# An antibody Fv against a bacterial WYL domain-containing protein

The starting design is an antibody Fv modelled against a WYL domain-containing protein from bacteria, with both its heavy (VH) and light (VL) variable domains on the target.

Target sequence: MNQIIVDAINNKKMIEFKYNGGVRIVEPHCYGISTAGNESLRAYQVDGYSSSDPKDMKLFTLSKASDISLLEKHFDGPRPEYVRGDSAMSHIYCEL

Starting design: VH: EVTLKESGPALVKPTQTLTLTCTFSGFSLSTRGMIVGWIRQPPGKALEWLANIYQNDKKIYNPSLKNRLTISKDTSKNQVVLTMTNMDPVDTATYYCARDLAEMIDVWGQGTMVTVSS VL: DIQMTQSPSSLSASVGDRVTITCLASEDIGELLAWYQQKPGKAPKLLIYAASNLQSGVPSRFSGSGSGTDYTLTISSLQPEDFATYYCQQKFYNRGTFGGGTKVEIK

Backbone model:
Amino acid sequence: MNQIIVDAINNKKMIEFKYNGGVRIVEPHCYGISTAGNESLRAYQVDGYSSSDPKDMKLFTLSKASDISLLEKHFDGPRPEYVRGDSAMSHIYCEL
Amino acid sequence: EVTLKESGPALVKPTQTLTLTCTFSGFSLSTRGMIVGWIRQPPGKALEWLANIYQNDKKIYNPSLKNRLTISKDTSKNQVVLTMTNMDPVDTATYYCARDLAEMIDVWGQGTMVTVSS
Amino acid sequence: DIQMTQSPSSLSASVGDRVTITCLASEDIGELLAWYQQKPGKAPKLLIYAASNLQSGVPSRFSGSGSGTDYTLTISSLQPEDFATYYCQQKFYNRGTFGGGTKVEIK
Repeated sequence: MNQIIVDAINNKKMIEFKYNGGVRIVEPHCYGISTAGNESLRAYQVDGYSSSDPKDMKLFTLSKASDISLLEKHFDGPRPEYVRGDSAMSHIYCEL
Repeated sequence: EVTLKESGPALVKPTQTLTLTCTFSGFSLSTRGMIVGWIRQPPGKALEWLANIYQNDKKIYNPSLKNRLTISKDTSKNQVVLTMTNMDPVDTATYYCARDLAEMIDVWGQGTMVTVSS
Repeated sequence: DIQMTQSPSSLSASVGDRVTITCLASEDIGELLAWYQQKPGKAPKLLIYAASNLQSGVPSRFSGSGSGTDYTLTISSLQPEDFATYYCQQKFYNRGTFGGGTKVEIK
């Protein structure tokens, strides 16, 4: 369990991390273990590397993430498309 | 046993509105995080996702069809309804409803064929 | 939007053959890929989720692998009931995009 992610969710702070090709800046929404057994993060990407446009809600596999750090910038709260009790998670550590 | 079944007209004329009902059993949309979705498949072609509805009444639509689609639910009847306006012959397809568990679609309905022609 | 490219679009094989189907995503999808089998006139059936997890009740001759943008479905020894069309789907985004399908036919 990564305490940086828990603190970010609880305080509505953005995080950044490297993920398959570049740095991503996200609004973390739900942190847990997926039904496949992967430590996972549901987060809205606001900036950084992505071949997709526009910005969107994504499910990150945290074993592929590195250099996770807490940013000073806050966000307003859950995005409109966010749903508590994410069906992809078998266990939720922390959620908005 | 989880099952879903689609019902609605087999034939629709161009410009008309299609209304499809998904009736399901073995699970409830009152369960937190539960999702039901609609997917279509034109004859001989690939699957195309249309819309999802969540337990909390959040709705997500395929952006290319967003202005033509409306999804709603009646949790007490275990039903989800899809409405698609201004039907055209290119919308001829088999329409499926399905349970979406976010990492995959685990149970599909049998599908209902909708033909759009004069 | 994420493009999912399946190859080949069709293939011919004999019972007992090893069959490999590939799915290429236009961006890294973090192993959030499902595979479905569809027989003519039937609804799709889930085979594999999260790239490599076999759904309950699916025969062990089916396996999935891959990471990043490149994913593979393998049937180790093709059986008569495996002649079907196979689809991949990414679940990295909530708007899950399907590949174009791969039809596996009798040689």

Numbering runs sequentially along each chain and follows no antibody scheme. All structures and outcomes here are computed predictions, and none has been confirmed by experiment.

VL sits over a target strand. VL F92 rests against target K58, L59 and F60 and forms a backbone-to-backbone hydrogen bond with L59. Salt bridges join VL R95 to target D56 and VL E31 to target K64. VH covers a target loop, with VH Y54, N56 and K58 gathered around target V83, while VH E103 hydrogen bonds to the backbone of target T35 and A36.

## CDR-L3 and the target strand

The first candidate carries VL F92Q, and its predicted binding is weaker than that of the starting design. The phenylalanine covers target K58, L59 and F60, whereas the glutamine variant cannot be placed reliably. A flexible, polar amide is probably a poor substitute for a ring on this largely nonpolar patch. The starting design remains the current lead.

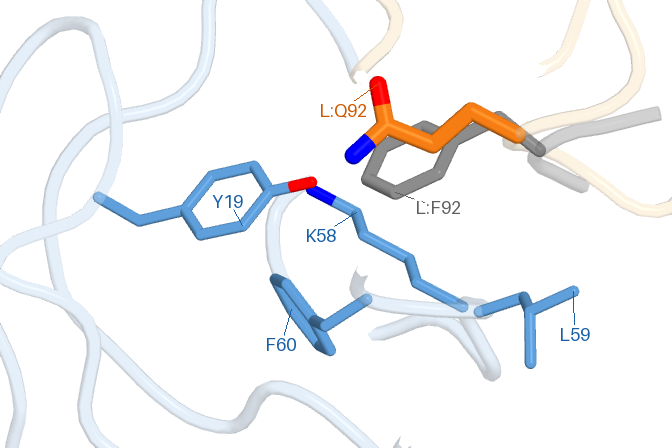
VL F92Q beside target Y19, K58, L59 and F60, with the old side chain in gray, the new one in orange and target residues in blue. Only one of the repeated predictions is pictured each time, with dashes for its possible hydrogen bonds; a bond that most other predictions lack is treated as absent in the text.

VL Y93I is computed to be favorable and becomes the current lead. The tyrosine hydrogen bonds to target S52 and K58 and lies against D56 and K58, while the isoleucine only grazes target D56, M57 and K58. VL N94 also loses its hydrogen bond to target R42. These thinner contacts do not explain the gain.

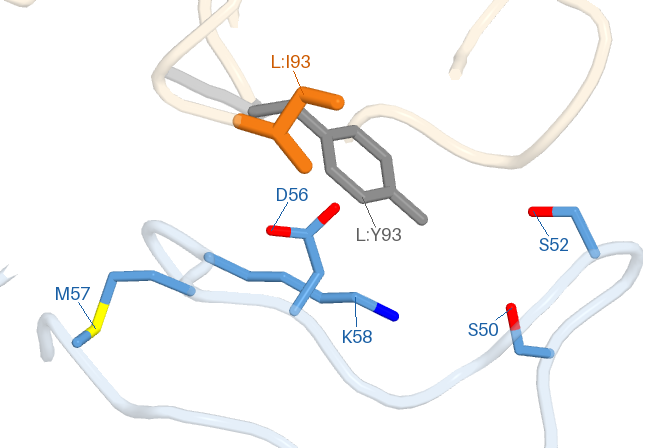
VL Y93I with target S50, S52, D56, M57 and K58.

## CDR-H3 and CDR-L1

With VH A102Y and VL L32W together, predicted affinity is much lower, and neither change is kept. In the current lead, the alanine fits against target S87 and A88 and the leucine against target L59. The candidate yields no dependable binding geometry. Crowding by the larger rings is plausible, but either change could be responsible.

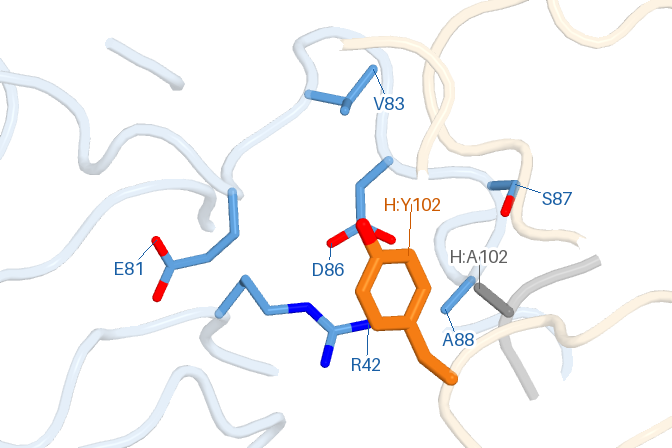
VH A102Y among target R42, E81, V83, D86, S87 and A88.

VL E31D leaves predicted binding essentially unchanged. Both acids lie against target K64 and form a salt bridge with it, suggesting that the flexible lysine accommodates a partner one methylene shorter. The current lead keeps glutamate.

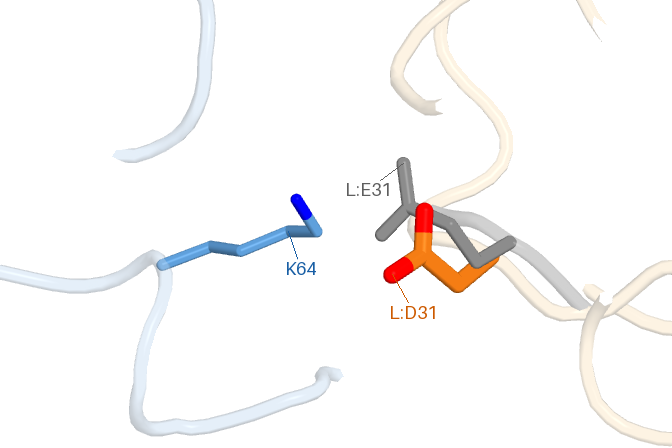
VL E31D next to target K64.

## The VH and VL loops around the target's V83 loop and strand

For VH Y54L, predicted binding is weaker, so the tyrosine stays. The leucine retains contact with target V83 and adds S87, but the Fv shifts on the target. VH G33 loses its backbone hydrogen bond to target S87, and VH N56 trades its contact with target V83 for a hydrogen bond to the R84 backbone. New packing by VH I35 and E103 apparently does not compensate. The tyrosine may help set how VH sits on this loop.

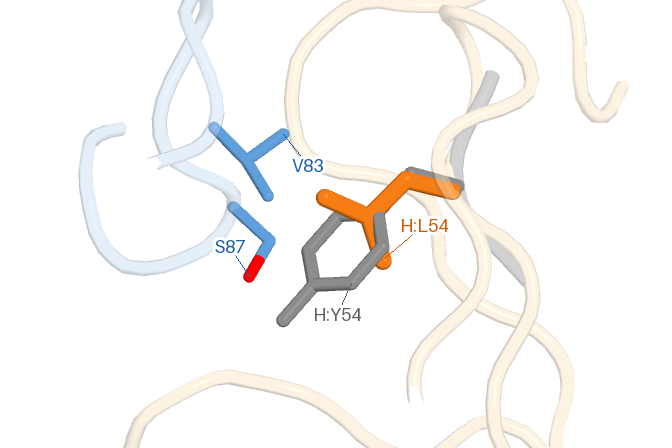
VH Y54L with target V83 and S87, the old binder laid onto the new pose.

The pairing of VH G33S with VL G30Y is computed to be strongly unfavorable. In the current lead, the backbone of VH G33 hydrogen bonds to target S87, and VL G30 lightly brushes target Y19 and T61. The candidate's placement is too uncertain to interpret. Glycine allows close approaches and unusual backbone angles, which either site might need, and both glycines are retained.

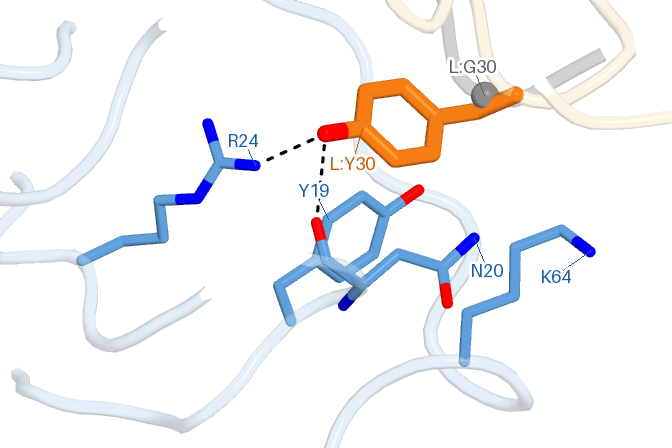
VL G30Y with target Y19, N20, R24 and K64.

Combining VH Y54V and VL I93H gives much weaker predicted binding, and the current lead stands. The changes remove the ring that meets target V83 and put a polar imidazole where isoleucine skims target D56, M57 and K58. No trustworthy complex emerges. The earlier leucine result makes VH position 54 a suspect, though the two effects cannot be separated.

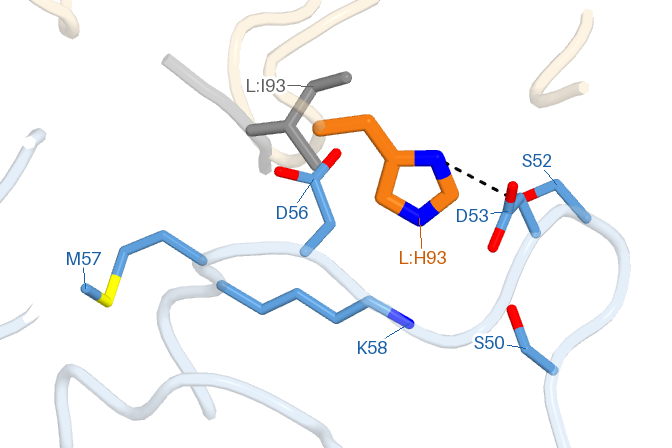
VL I93H near target S50, S52, D53, D56, M57 and K58.

Predicted affinity is higher with VL N94Y, which joins VL I93 in the current lead. The asparagine hardly reaches target R42, M57 and E81, whereas the tyrosine settles against them. Its ring probably fills space beside the methionine and the aliphatic parts of the charged side chains. The gain comes despite losing the backbone hydrogen bond from VH G33 to target S87 and the packing of VL N53 on target A36. VH R32 also ceases to sit near the like-charged target R84, which may help.

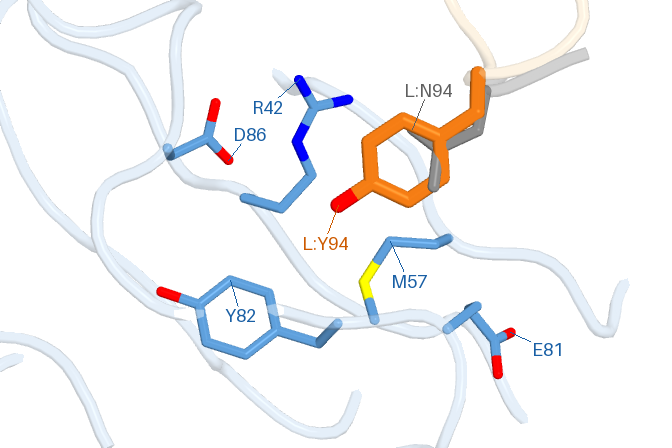
VL N94Y with target R42, M57, E81, Y82 and D86.

A candidate with VL F92W and VL Y94W has far lower predicted affinity and is set aside. Both tryptophans keep the contacts of the rings they replace, and VL W92 also reaches target Y19. Elsewhere, VL D28 gains a salt bridge to target R24, while VH E103 loses a hydrogen bond to target T35. The contacts do not account for so large a drop, though two indoles may be too bulky for this loop.

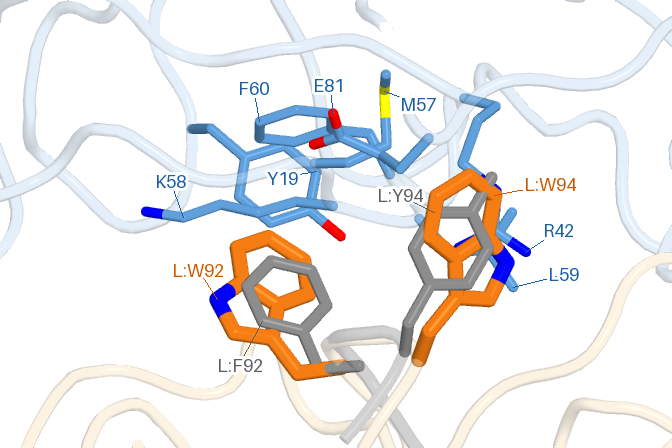
VL F92W and VL Y94W with target Y19, R42, M57, K58, L59, F60 and E81.

VH Q55F and VH A102G together are computed to be favorable, and both enter the current lead. The glutamine has no consistent partner, but the phenylalanine lies on target G85, where the lack of a side chain exposes the backbone. At VH position 102, removing the methyl group loosens contact with target S87 and A88. VH G33 regains its hydrogen bond to target S87, VL Y94 exchanges target E81 for V83, and VH E103 loses a hydrogen bond to target T35. Added packing, extra room for the target loop, or both could underlie the gain.

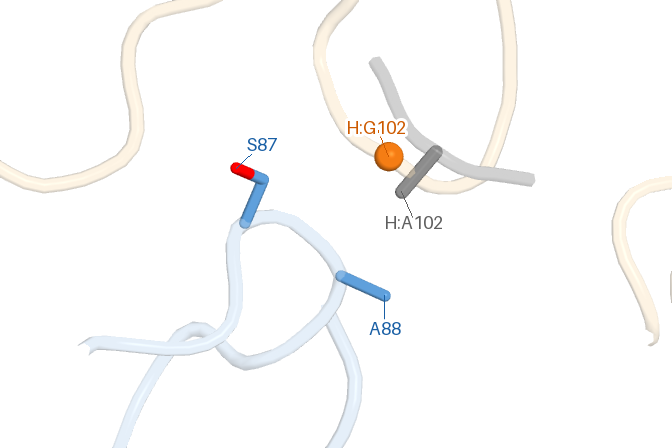
VH A102G beside target S87 and A88.

Restoring tyrosine with VL I93Y makes predicted binding weaker, so isoleucine stays. Both residues lie against target D56 and K58 here, and the tyrosine does not recover its original hydrogen bonds. VL D28 gains a salt bridge to target K64, but VL E27 loses one to target K58, and VH R32 again approaches target R84. The cost may therefore arise indirectly, through other residues.

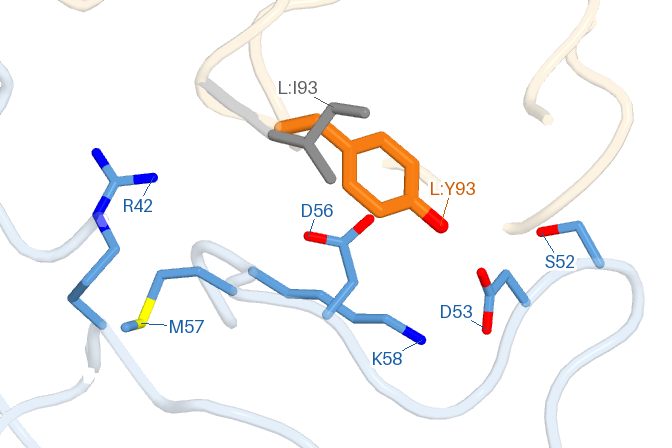
VL I93Y with target R42, S52, D53, D56, M57 and K58.

## CDR-H2 and the VL contacts

VH Y54F is computed to be unfavorable and is not kept. Either ring rests on target V83, but with phenylalanine, VH K58 loses contact with target E81 and VL Y94 with target Y82. Since leucine also falls short, the whole phenol side chain seems to matter, although no hydrogen bond from its hydroxyl to the target is seen.

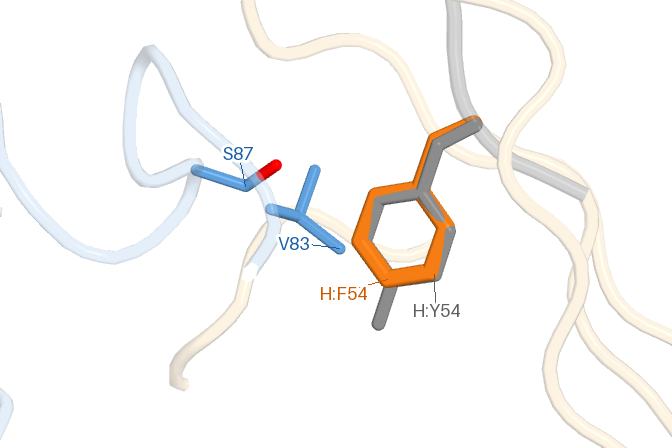
VH Y54F beside target V83 and S87.

With VH F55P and VL E31D, predicted binding is stronger, and this candidate becomes the current lead. The proline gives up the contact with target G85 and finds no lasting replacement, while the aspartate preserves the packing and salt bridge at target K64. The contacts leave the gain unexplained. Proline might stiffen CDR-H2 in a useful shape, but it is not tested alone, and the neutral result for VL E31D comes from an earlier background.

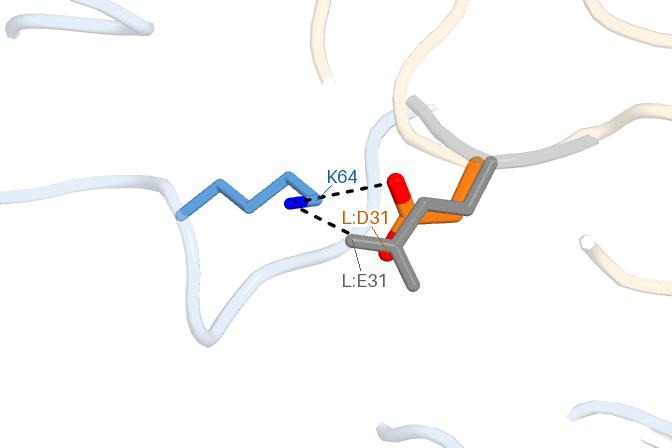
VL E31D and its target neighbor K64.

Predicted affinity is lower for VH N56W combined with VL K91M, and both changes are dropped. The asparagine lightly touches target V83 and R84, while the tryptophan lies against R84 and G85. At VL position 91, methionine makes as little contact with target L59 as lysine does, and VL I93 loses its packing on target D56. The added bulk or the lost charge could be at fault.

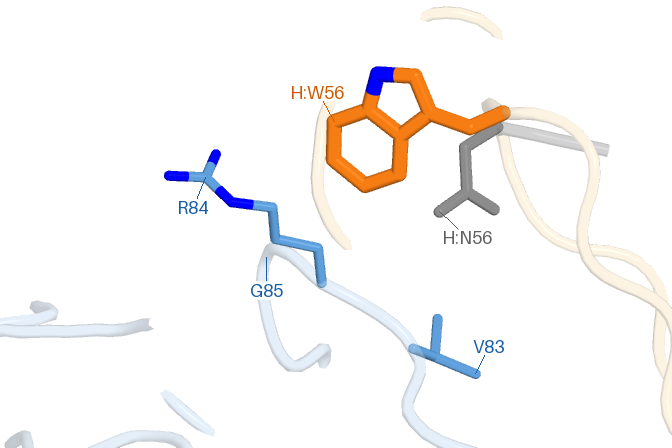
VH N56W with target V83, R84 and G85.

## Across the VL loops

VL N53K with VL I93Y is computed to be unfavorable, leaving the current lead in place. The lysine sits more fully on target A36 than the asparagine does. The tyrosine adds target K58 to the isoleucine's contact with D56, and VL D1 is no longer near the like charge of target D56. These apparent benefits do not explain the result, which does agree with the earlier preference for isoleucine at VL position 93.

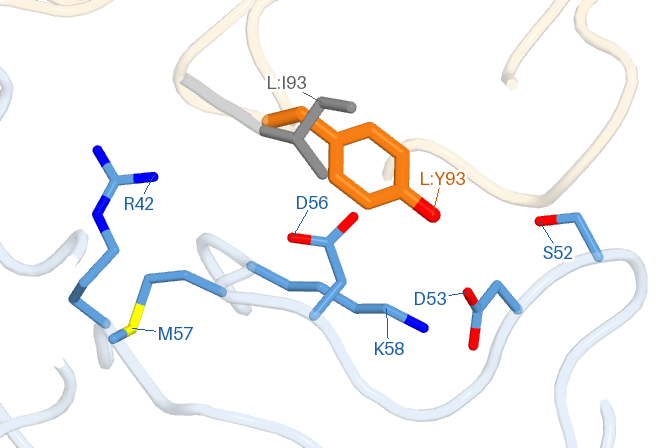
VL I93Y among target R42, S52, D53, D56, M57 and K58.

For VL E27Q plus VL L32W, predicted binding is weaker, and neither is carried forward. The glutamine touches target P54 but gives up the glutamate's hydrogen bond to target S52 and salt bridge to target K58. The tryptophan keeps the leucine's contact with target L59, adds S34, and hydrogen bonds to T61 and the L59 backbone. VH E103 and VL F92 gain hydrogen bonds too. The lost charge pair may outweigh all this, or the indole may fit poorly, as both candidates containing it fare worse.

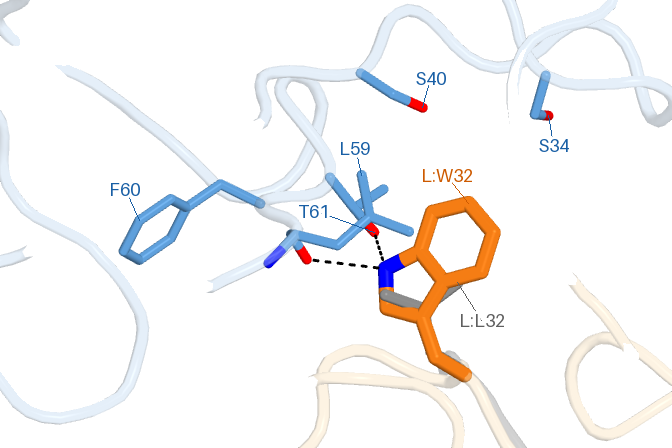
VL L32W with target S34, S40, L59, F60 and T61.

On its own, VL N53K leaves predicted affinity about the same, and the current lead keeps asparagine. Lysine turns a glancing contact with target A36 into a fuller one, with no evident benefit. This points to VL I93Y as the source of the loss when the two are combined.

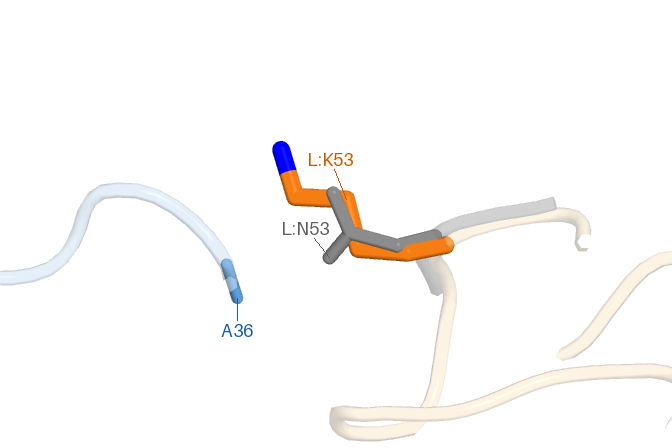
VL N53K next to target A36.

## The whole interface

The best design of the series carries VH Q55P and A102G with VL E31D, Y93I and N94Y. Its predicted binding is much stronger than that of the starting design, and its interface is modelled with confidence.

Final design: VH: EVTLKESGPALVKPTQTLTLTCTFSGFSLSTRGMIVGWIRQPPGKALEWLANIYPNDKKIYNPSLKNRLTISKDTSKNQVVLTMTNMDPVDTATYYCARDLGEMIDVWGQGTMVTVSS VL: DIQMTQSPSSLSASVGDRVTITCLASEDIGDLLAWYQQKPGKAPKLLIYAASNLQSGVPSRFSGSGSGTDYTLTISSLQPEDFATYYCQQKFIYRGTFGGGTKVEIK

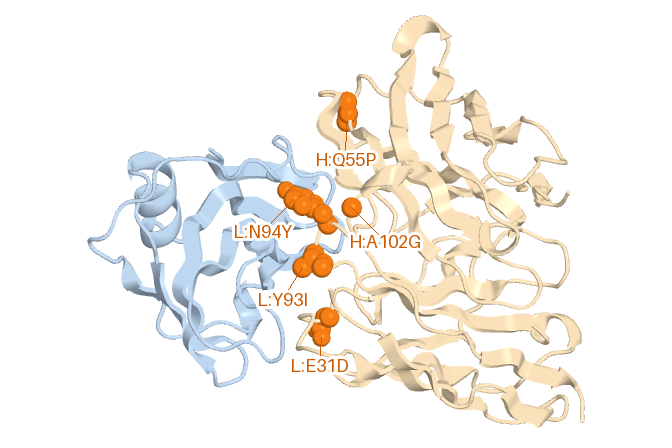
The final complex, with the target in pale blue, the binder in pale orange and side chains that differ from the start as orange spheres.

Along the target strand, the predictions favor nonpolar side chains of moderate size. VL F92 covers target K58, L59 and F60 and pairs with the L59 backbone, with VL L32 beside it. Isoleucine is preferred to tyrosine at VL position 93, while a tyrosine at VL position 94 spans target R42, M57, Y82 and V83. Complementary charges surround this patch: VL E27 meets target K58, VL R95 meets target D56, and either acid at VL position 31 meets target K64.

On the target loop, the predictions favor tyrosine at VH position 54 against target V83. The best model also has hydrogen bonds from VH R32, K58 and E103 to target backbone, and from the VH G33 backbone to target S87. It uses proline at VH position 55 and glycine at VH positions 33 and 102 and VL position 30, although the evidence for these comes only from paired changes.

The predictions argue against glutamine at VL position 92 and against leucine or phenylalanine at VH position 54. They also suggest caution with large rings at the glycine sites and with tryptophan, since every candidate that introduces one, always alongside another change, is computed to be unfavorable, even when it adds contacts.